# Minibinder mutants against a spider cardiolipin hydrolase

The target was mitochondrial cardiolipin hydrolase from the spider group Entelegynae, possibly a single domain of the protein. The binder was a helical minibinder of 63 residues.

Target sequence: MEAYKSDKSLDHLNKALFFPDPGLTCKRTVLGRDCKDQNCRAVHDETSLNCLLNVLRFAKHTLDVCVYMITCSVLGNALVECQERDVKIRVITEIRNSGEEGEVIGSQIGKLRNAGISVRCSSSSFWMHHKFLVADNEILVNGSFNWTNQAVMGNYENLIITSEETLVQPFITEFQRLWDHLGPTGVAEE

Starting binder: MTRAQLEAIYFWIEELLEFYDDADPGETDADAERRLAREIAGPGAEEVLAAIAELKREDQGER

A model of the two together, with the target as the first chain:
């Protein structure tokens, strides 16, 4: 993964990812190991999903996730792993896709709440249709990509990953605006 | 869809069911497989499910 250059200064991160992925990233590669199975049918080159996963894995302090639909268990598990590393995670999603207003098969929201991750849901007559995240208040990921298996393997999707401050800052502000607006009672405890 | 695309989707579904606990409570493996096929392929789900059934028969045949 070339999210950062090897020198001591952080370079600007600007990357475009496209879906569908050509196939599943090898599970050894996902675990950080070399694959020695000569019959392995998985993809061993970088995939778009793995690039996104690395943004989550390298987050040190915070993850603000604002995504319309979250049903991809690979990404749900990645957030739980970040929580286990004490990354502060906030998730905003659409109530209709959360499984809390009615069954949504595959919803990751229950898993996230069980792990102690703060989740707030949009409940208006209109859609909360964002699909972005901000890592460490420094890296924006934004595009058409819902966190769903369909988006990974079937849909034509894009993501932009950028550290450009003039793009990141407005999304930090938008996330906070929605977080405060959607708070249940007492989110004013801030 | 090509044979290669169908195999990639099948392999993805197998990995999800095996390693990511992607079945909902009360779902059989067949129900979860159908759900994932529909989620991934939309209108192409029946083609995916037919391909999975054939690939499973090939595996069970021991060759």
């Amino acid at each position: 993964m070339e999210a950062y250059k090897s020198d001591k200064s952080l370079d600007h991160l600007n990357k475009a990812l496209f879906f569908p992925d050509p196939g599943l990233t090898c599970k050894r590669t996902v675990l950080g190991r070399d694959c020695k199975d000569q019959n392995c049918r998985a993809v061993h080159d970088e995939t778009s999903l793995n690039c996104l996963l690395n943004v989550l894995r390298f987050a040190k302090h915070t993850l603000d996730v604002c995504v319309y639909m979250i049903t991809c268990s690979v990404l749900g598990n990645a957030l739980v792993e970040c929580q286990e590393r004490d990354v502060k995670i906030r998730v905003i999603t659409e109530i209709r896709n959360s499984g809390e207003e009615g069954e949504v098969i595959g919803s990751q929201i229950g898993k996230l709440r069980n792990a102690g991750i703060s989740v707030r849901c949009s409940s208006s007559s209109f859609w909360m249709h964002h699909k972005f995240l901000v890592a460490d208040n420094e890296i924006l990921v934004n595009g058409s990509f819902n966190w769903t298996n369909q988006a990974v393997m079937g849909n034509y999707e894009n993501l932009i990953i950028t550290s450009e401050e003039t793009l990141v800052q407005p999304f930090i502000t938008e996330f906070q605006r929605l977080w405060d607006h959607l708070g249940p009672t007492g989110v004013a405890e801030e | 869809m090509t044979r290669a695309q169908l195999e990639a989707i099948y392999f993805w579904i197998e990995e999800l069911l095996e390693f990511y606990d992607d079945a909902d409570p009360g779902e059989t493996d067949a129900d979860a497989e159908r759900r994932l096929a529909r989620e991934i392929a939309g209108p192409g789900a029946e083609e995916v499910l037919a391909a999975i059934a054939e690939l499973k028969r090939e595996d069970q045949g021991e060759r």

The site on the target comprised helical residues K27, V30, L31, L49, S73, V74, N77, N149, Q150, V152 and M153, and loop residues G23, L24, T25, R41, T71, C72 and I105. All structures and outcomes here were predictions, with no experimental measurements behind them.

Each mutant was built on and compared with the baseline, the best design up to that point. The first baseline was the starting binder, which could not be placed reliably on the target.

## 1. E15Q/I40D

Binder E15 in helix 1 became glutamine, and I40 in helix 2 became aspartate. Neither original residue had assignable contacts. Predicted binding deteriorated after E15Q/I40D, and the pair was dropped. The mutant's placement was also uncertain, so contacts could not explain the decline, and neither mutation could be blamed alone.

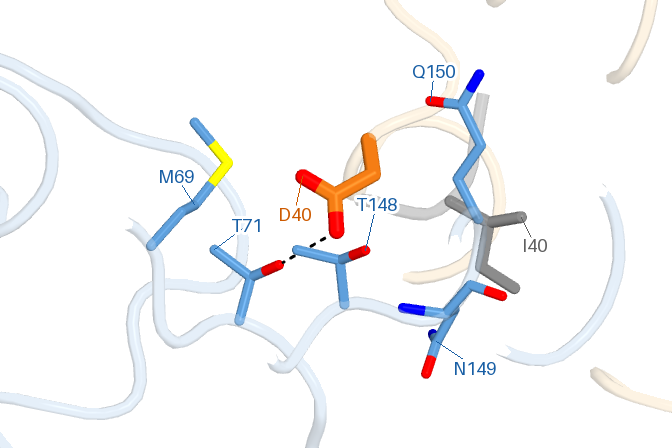
I40D near target M69, T71, T148, N149 and Q150, with the old binder laid onto the new pose, the old side chain gray, the new one orange and target residues blue. Only one of the repeated predictions is pictured each time, with dashes for its possible hydrogen bonds; the discussion ignores those that don't recur across predictions.

## 2. E39D

Binder E39 in helix 2, whose partners were unknown, was shortened to aspartate. Engineered into the baseline, E39D tightened predicted binding and was carried forward. The binder now took a defined position, with D39 hydrogen-bonded to target N149. A carboxylate is a good acceptor for an asparagine amide, and this bond may have helped settle helix 2.

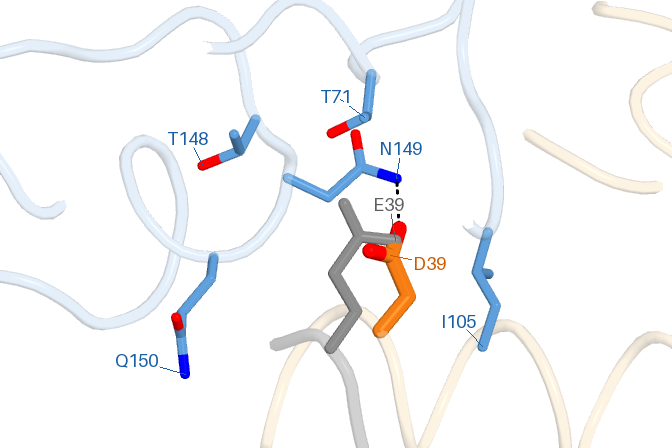
E39D with target T71, I105, T148, N149 and Q150.

## 3. I40N

Binder I40, which in the new baseline rested against target N149, became asparagine. In the model, I40N seemed strongly unfavorable to binding, and isoleucine stayed. The mutant had no dependable placement. Although asparagine can hydrogen-bond to another amide, that apparently could not replace the nonpolar surface of isoleucine.

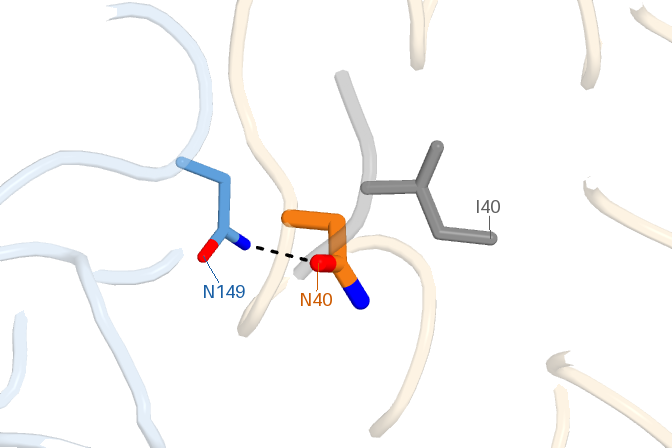
I40N beside target N149, with the old binder laid onto the new pose.

## 4. I40H

The same helix 2 isoleucine, in contact with target N149, became histidine. With I40H swapped in, the design ended up a much weaker predicted binder, and the baseline stood. Its position on the target became uncertain. A flat, polar ring probably fitted poorly where a branched hydrocarbon had been.

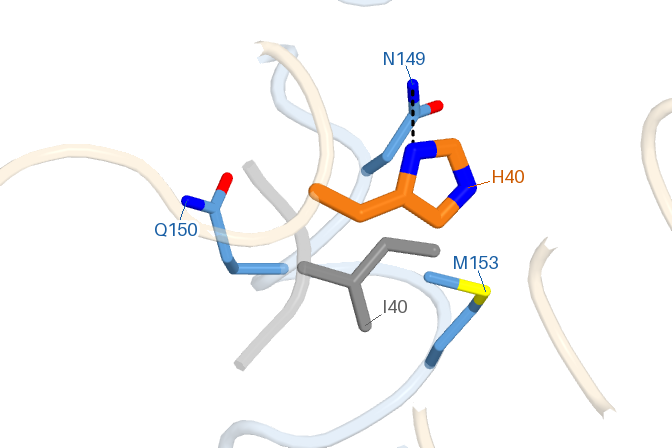
I40H with target N149, Q150 and M153.

## 5. Y20P

Binder Y20, in the loop after helix 1, lay against target V74 and was replaced by proline. On this prediction, Y20P made binding far weaker, and it was discarded. No trustworthy complex emerged. Proline removes the aromatic ring and restricts the backbone, so either lost packing or a distorted loop could have been responsible.

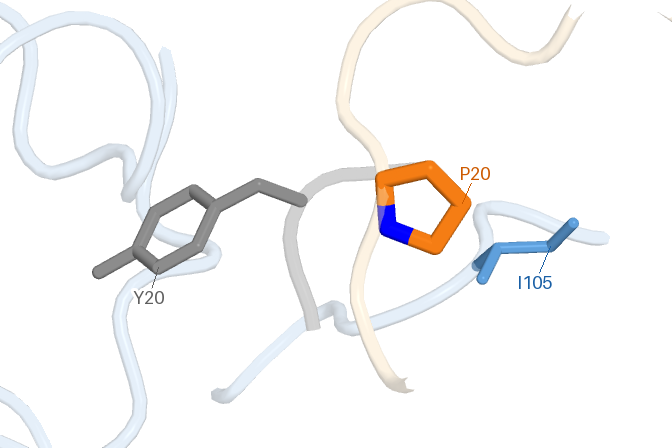
Y20P with target I105, the old binder superposed on the new pose.

## 6. I40K

Lysine replaced binder I40, the helix 2 neighbor of target N149. Under I40K, computed affinity moved sharply downward, so the baseline was retained. New contacts could not be assigned. Together with the asparagine and histidine results, this suggested that the position needed a nonpolar side chain, whether for the interface or for the binder's own fold.

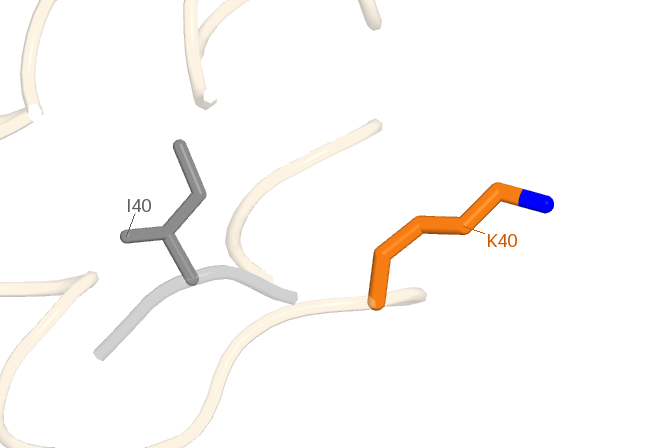
I40K with the old binder laid onto the new pose and no target residue close enough to draw.

## 7. A8L

Binder A8 in helix 1, which only grazed target P22, G23 and M153, was enlarged to leucine. Modelled binding deteriorated after A8L, and alanine was kept. The binder no longer docked convincingly. The light contacts of alanine may have marked a tight space with too little room for leucine.

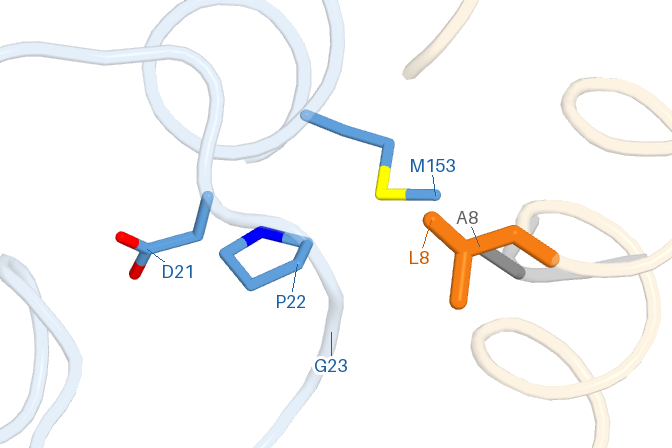
A8L with target D21, P22, G23 and M153.

## 8. F19Q

Binder F19, at the end of helix 1, leaned on target K27 and was changed to glutamine. Introduced into the baseline, F19Q roughly preserved predicted binding and was not adopted. Q19 brushed target C26, K27 and A42, while binder L16 gained packing against target L24. That gain may have offset the loss of the ring.

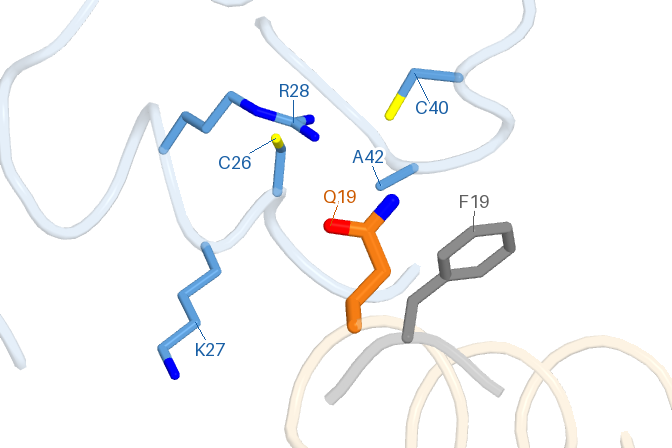
F19Q with target C26, K27, R28, C40 and A42, the old binder overlaid on the new pose.

## 9. F11V/D39E

Binder F11 in helix 1, which sat against target R41 and A42, became valine. Binder D39, hydrogen-bonded to target N149, returned to glutamate. The pair appeared favorable to predicted binding and became the baseline.

V11 kept contact with target R41, and E39 both hydrogen-bonded to and lay against target N149. Target R41 also gained a salt bridge with binder E7 and packing from binder Y10, though it came near the like charge of binder R3. The smaller valine may have let helix 1 settle around that arginine. The two mutations' shares in this step were unresolved, but the mutant differed from the start only by F11V, so valine was evidently favored when position 39 was glutamate.

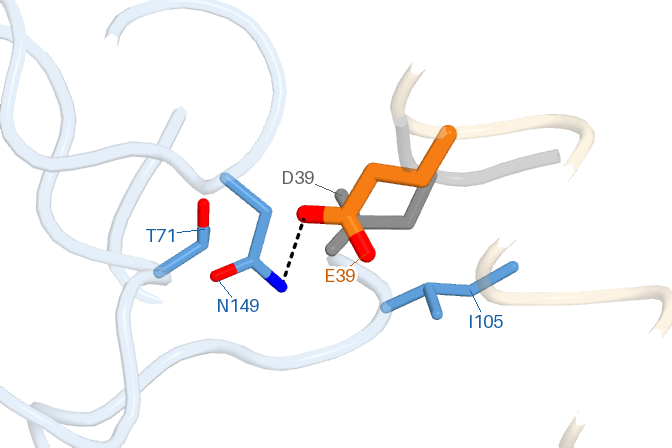
D39E with target T71, I105 and N149.

## 10. L16W

Binder L16 in helix 1, in light contact with target S73, V74 and N149, became tryptophan. Swapping in L16W left a far weaker binder in the prediction, and leucine stayed. The mutant could not be positioned with confidence. The bulky indole probably needed more space than the interface offered.

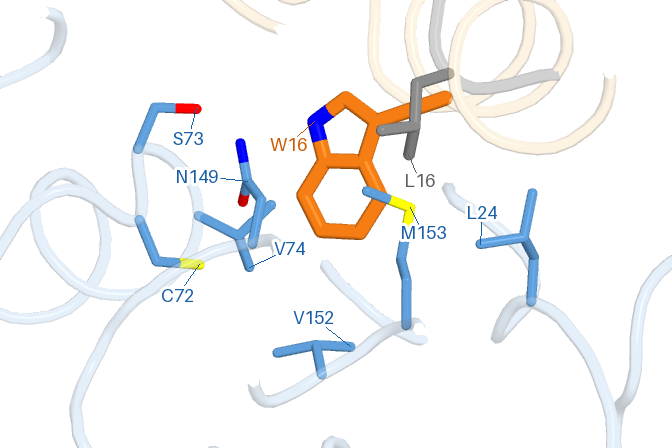
L16W with target L24, C72, S73, V74, N149, V152 and M153, the old binder laid onto the new pose.

## 11. I40V/D59Y

Binder I40, resting on target N149, became valine, and D59 in helix 3, salt-bridged to target R41, became tyrosine. By this prediction, I40V/D59Y made binding much weaker, and neither mutation was kept. No reliable arrangement remained. Trimming the isoleucine, removing the charge pair, or both could have caused the loss.

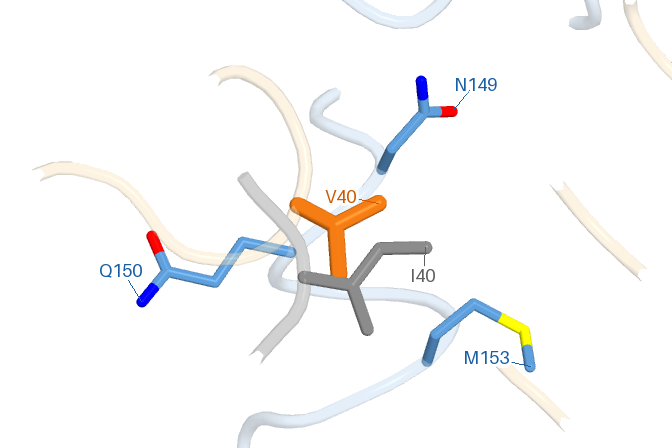
I40V with target N149, Q150 and M153.

## 12. E15L

Binder E15 in helix 1, which lay against target L24 and formed a salt bridge with target K27, became leucine. Under E15L, predicted affinity moved far upward, and the mutant became the baseline.

L15 nestled against target K27 and V30, while binder E18 took over the salt bridge to K27. Binder E7 gained packing with target L24, and binder W12 with target T25. Binder Y10 and V11 lost their packing against target R41, but the repulsive approach of binder R3 to it also disappeared. Leucine likely suited the nonpolar surface formed by valine and the lysine's hydrocarbon stem, with the charge still paired one helical turn away.

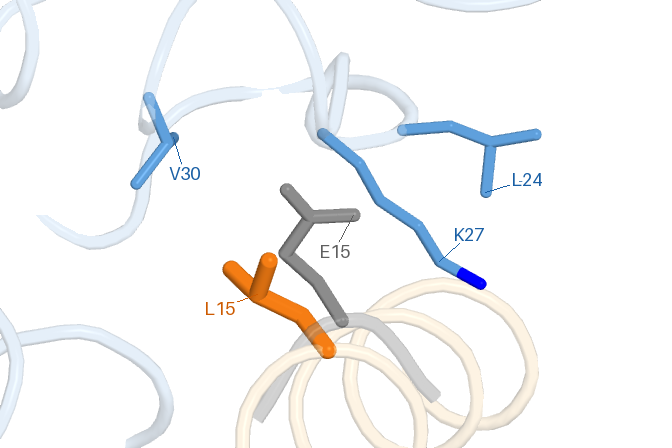
E15L with target L24, K27 and V30.

## 13. L16T

Binder L16, still only skimming target S73, V74 and N149, became threonine. Computed binding deteriorated greatly after L16T, and the baseline was unchanged.

T16 made faint contact with target L24 and S73, and the binder shifted. Its W12 moved from target T25 to L24, its E7 lost both packing with target L24 and the salt bridge to target R41, and its Y10 and V11 returned to that arginine. Since both tryptophan and threonine fared badly, leucine's size and helix-forming tendency may have helped seat helix 1.

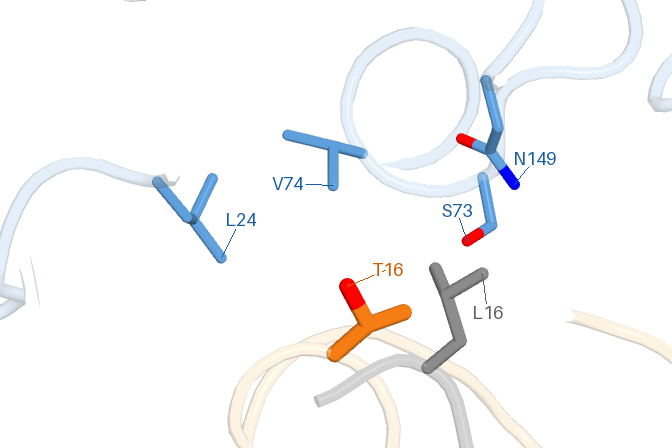
L16T with target L24, S73, V74 and N149.

## 14. I9T/E39N

Binder I9 in helix 1, set against target M153, became threonine. Binder E39, which touched and hydrogen-bonded to target N149, became asparagine. Built into the baseline, I9T/E39N loosened predicted binding and was set aside.

T9 scarcely reached target M153, whereas N39 kept the bond to target N149 and added a backbone hydrogen bond with target Q150. Reduced hydrophobic contact at position 9 was a plausible cause, but neither mutation was tested alone.

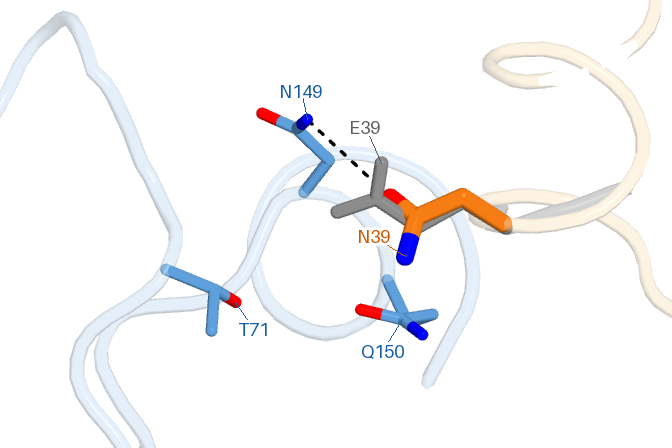
E39N with target T71, N149 and Q150.

## 15. E14Q/D22Y

Binder E14 in helix 1, in marginal contact with target K27, became glutamine. Binder loop residue D22, hydrogen-bonded to target S73, became tyrosine. The combination seemed highly unfavorable to modelled binding and was rejected. The docking became ambiguous. Replacing a compact hydrogen-bond acceptor with a large ring, or removing a negative charge near the lysine, could each have contributed.

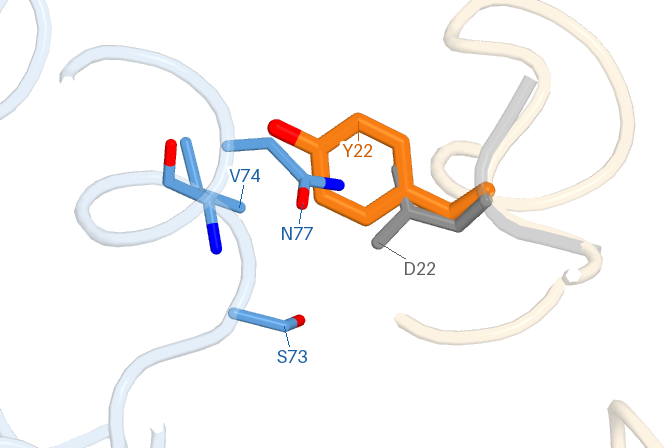
D22Y with target S73, V74 and N77, the old binder superposed on the new pose.

## 16. E7D/I9D

Aspartate replaced both E7 and I9 in the binder's helix 1. E7 had lain against target L24 and formed a salt bridge with target R41, while I9 had contacted target M153. With E7D/I9D swapped in, the design ended up a far weaker predicted binder, and the baseline held. No credible placement was found. The shorter D7 may have fallen short of its partners, and D9 may have put a charge against methionine, but these effects were not separated.

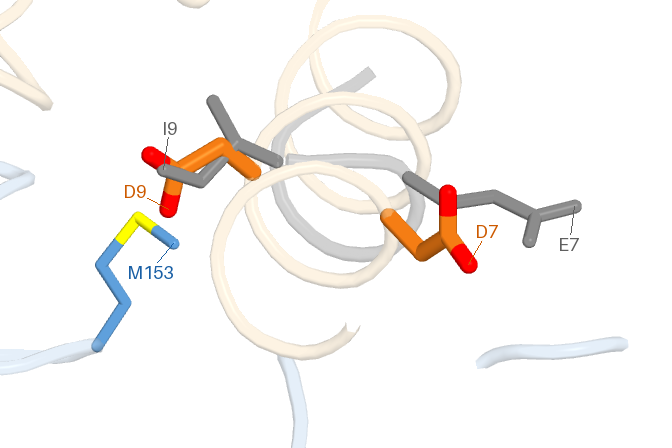
E7D/I9D with target M153, the old binder laid onto the new pose.

## The final design and what the target favored

The best design was the mutant from step 12, predicted to bind far better than the start and with a confidently modelled interface. It carried F11V/E15L, as E39D had been reversed along the way.

Final binder: MTRAQLEAIYVWIELLLEFYDDADPGETDADAERRLAREIAGPGAEEVLAAIAELKREDQGER

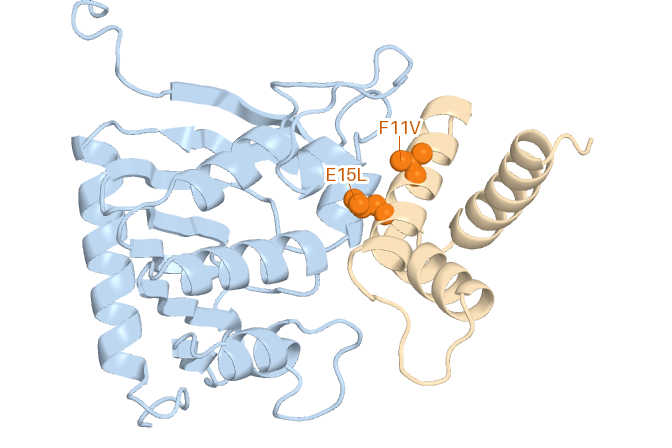
The whole final complex, with the target pale blue, the binder pale orange and the side chains that differ from the start as orange spheres.

The predictions favored an interface carried mainly by nonpolar side chains on helix 1 and the following loop. Binder W12, never mutated, lay against target T25, L49, V74, V152 and M153 and hydrogen-bonded to N149. Binder I9 met target M153, the compact V11 met target T25, and Y20 covered target L31, S73, V74 and N77. Leucine at binder position 15, against target K27 and V30, gave the largest predicted gain. Binder F19 touched target K27 and L31, although glutamine had been tolerated there in an earlier baseline.

Around this core, the favored design placed acidic side chains against polar partners: binder E7 with target R41, E18 with target K27, D22 with target S73, and E39 with target N149. Aspartate and asparagine at 39 also made that last hydrogen bond. Next to it, isoleucine was preferred at binder position 40.

The predictions argued against polar or charged residues at binder position 40, added bulk at 8, proline at 20, and either a large aromatic or a small polar residue at 16. Polar residues at 9 were also suspect, though tried only in pairs. Positions 8 and 16 showed that a residue with little direct contact could still be costly to change.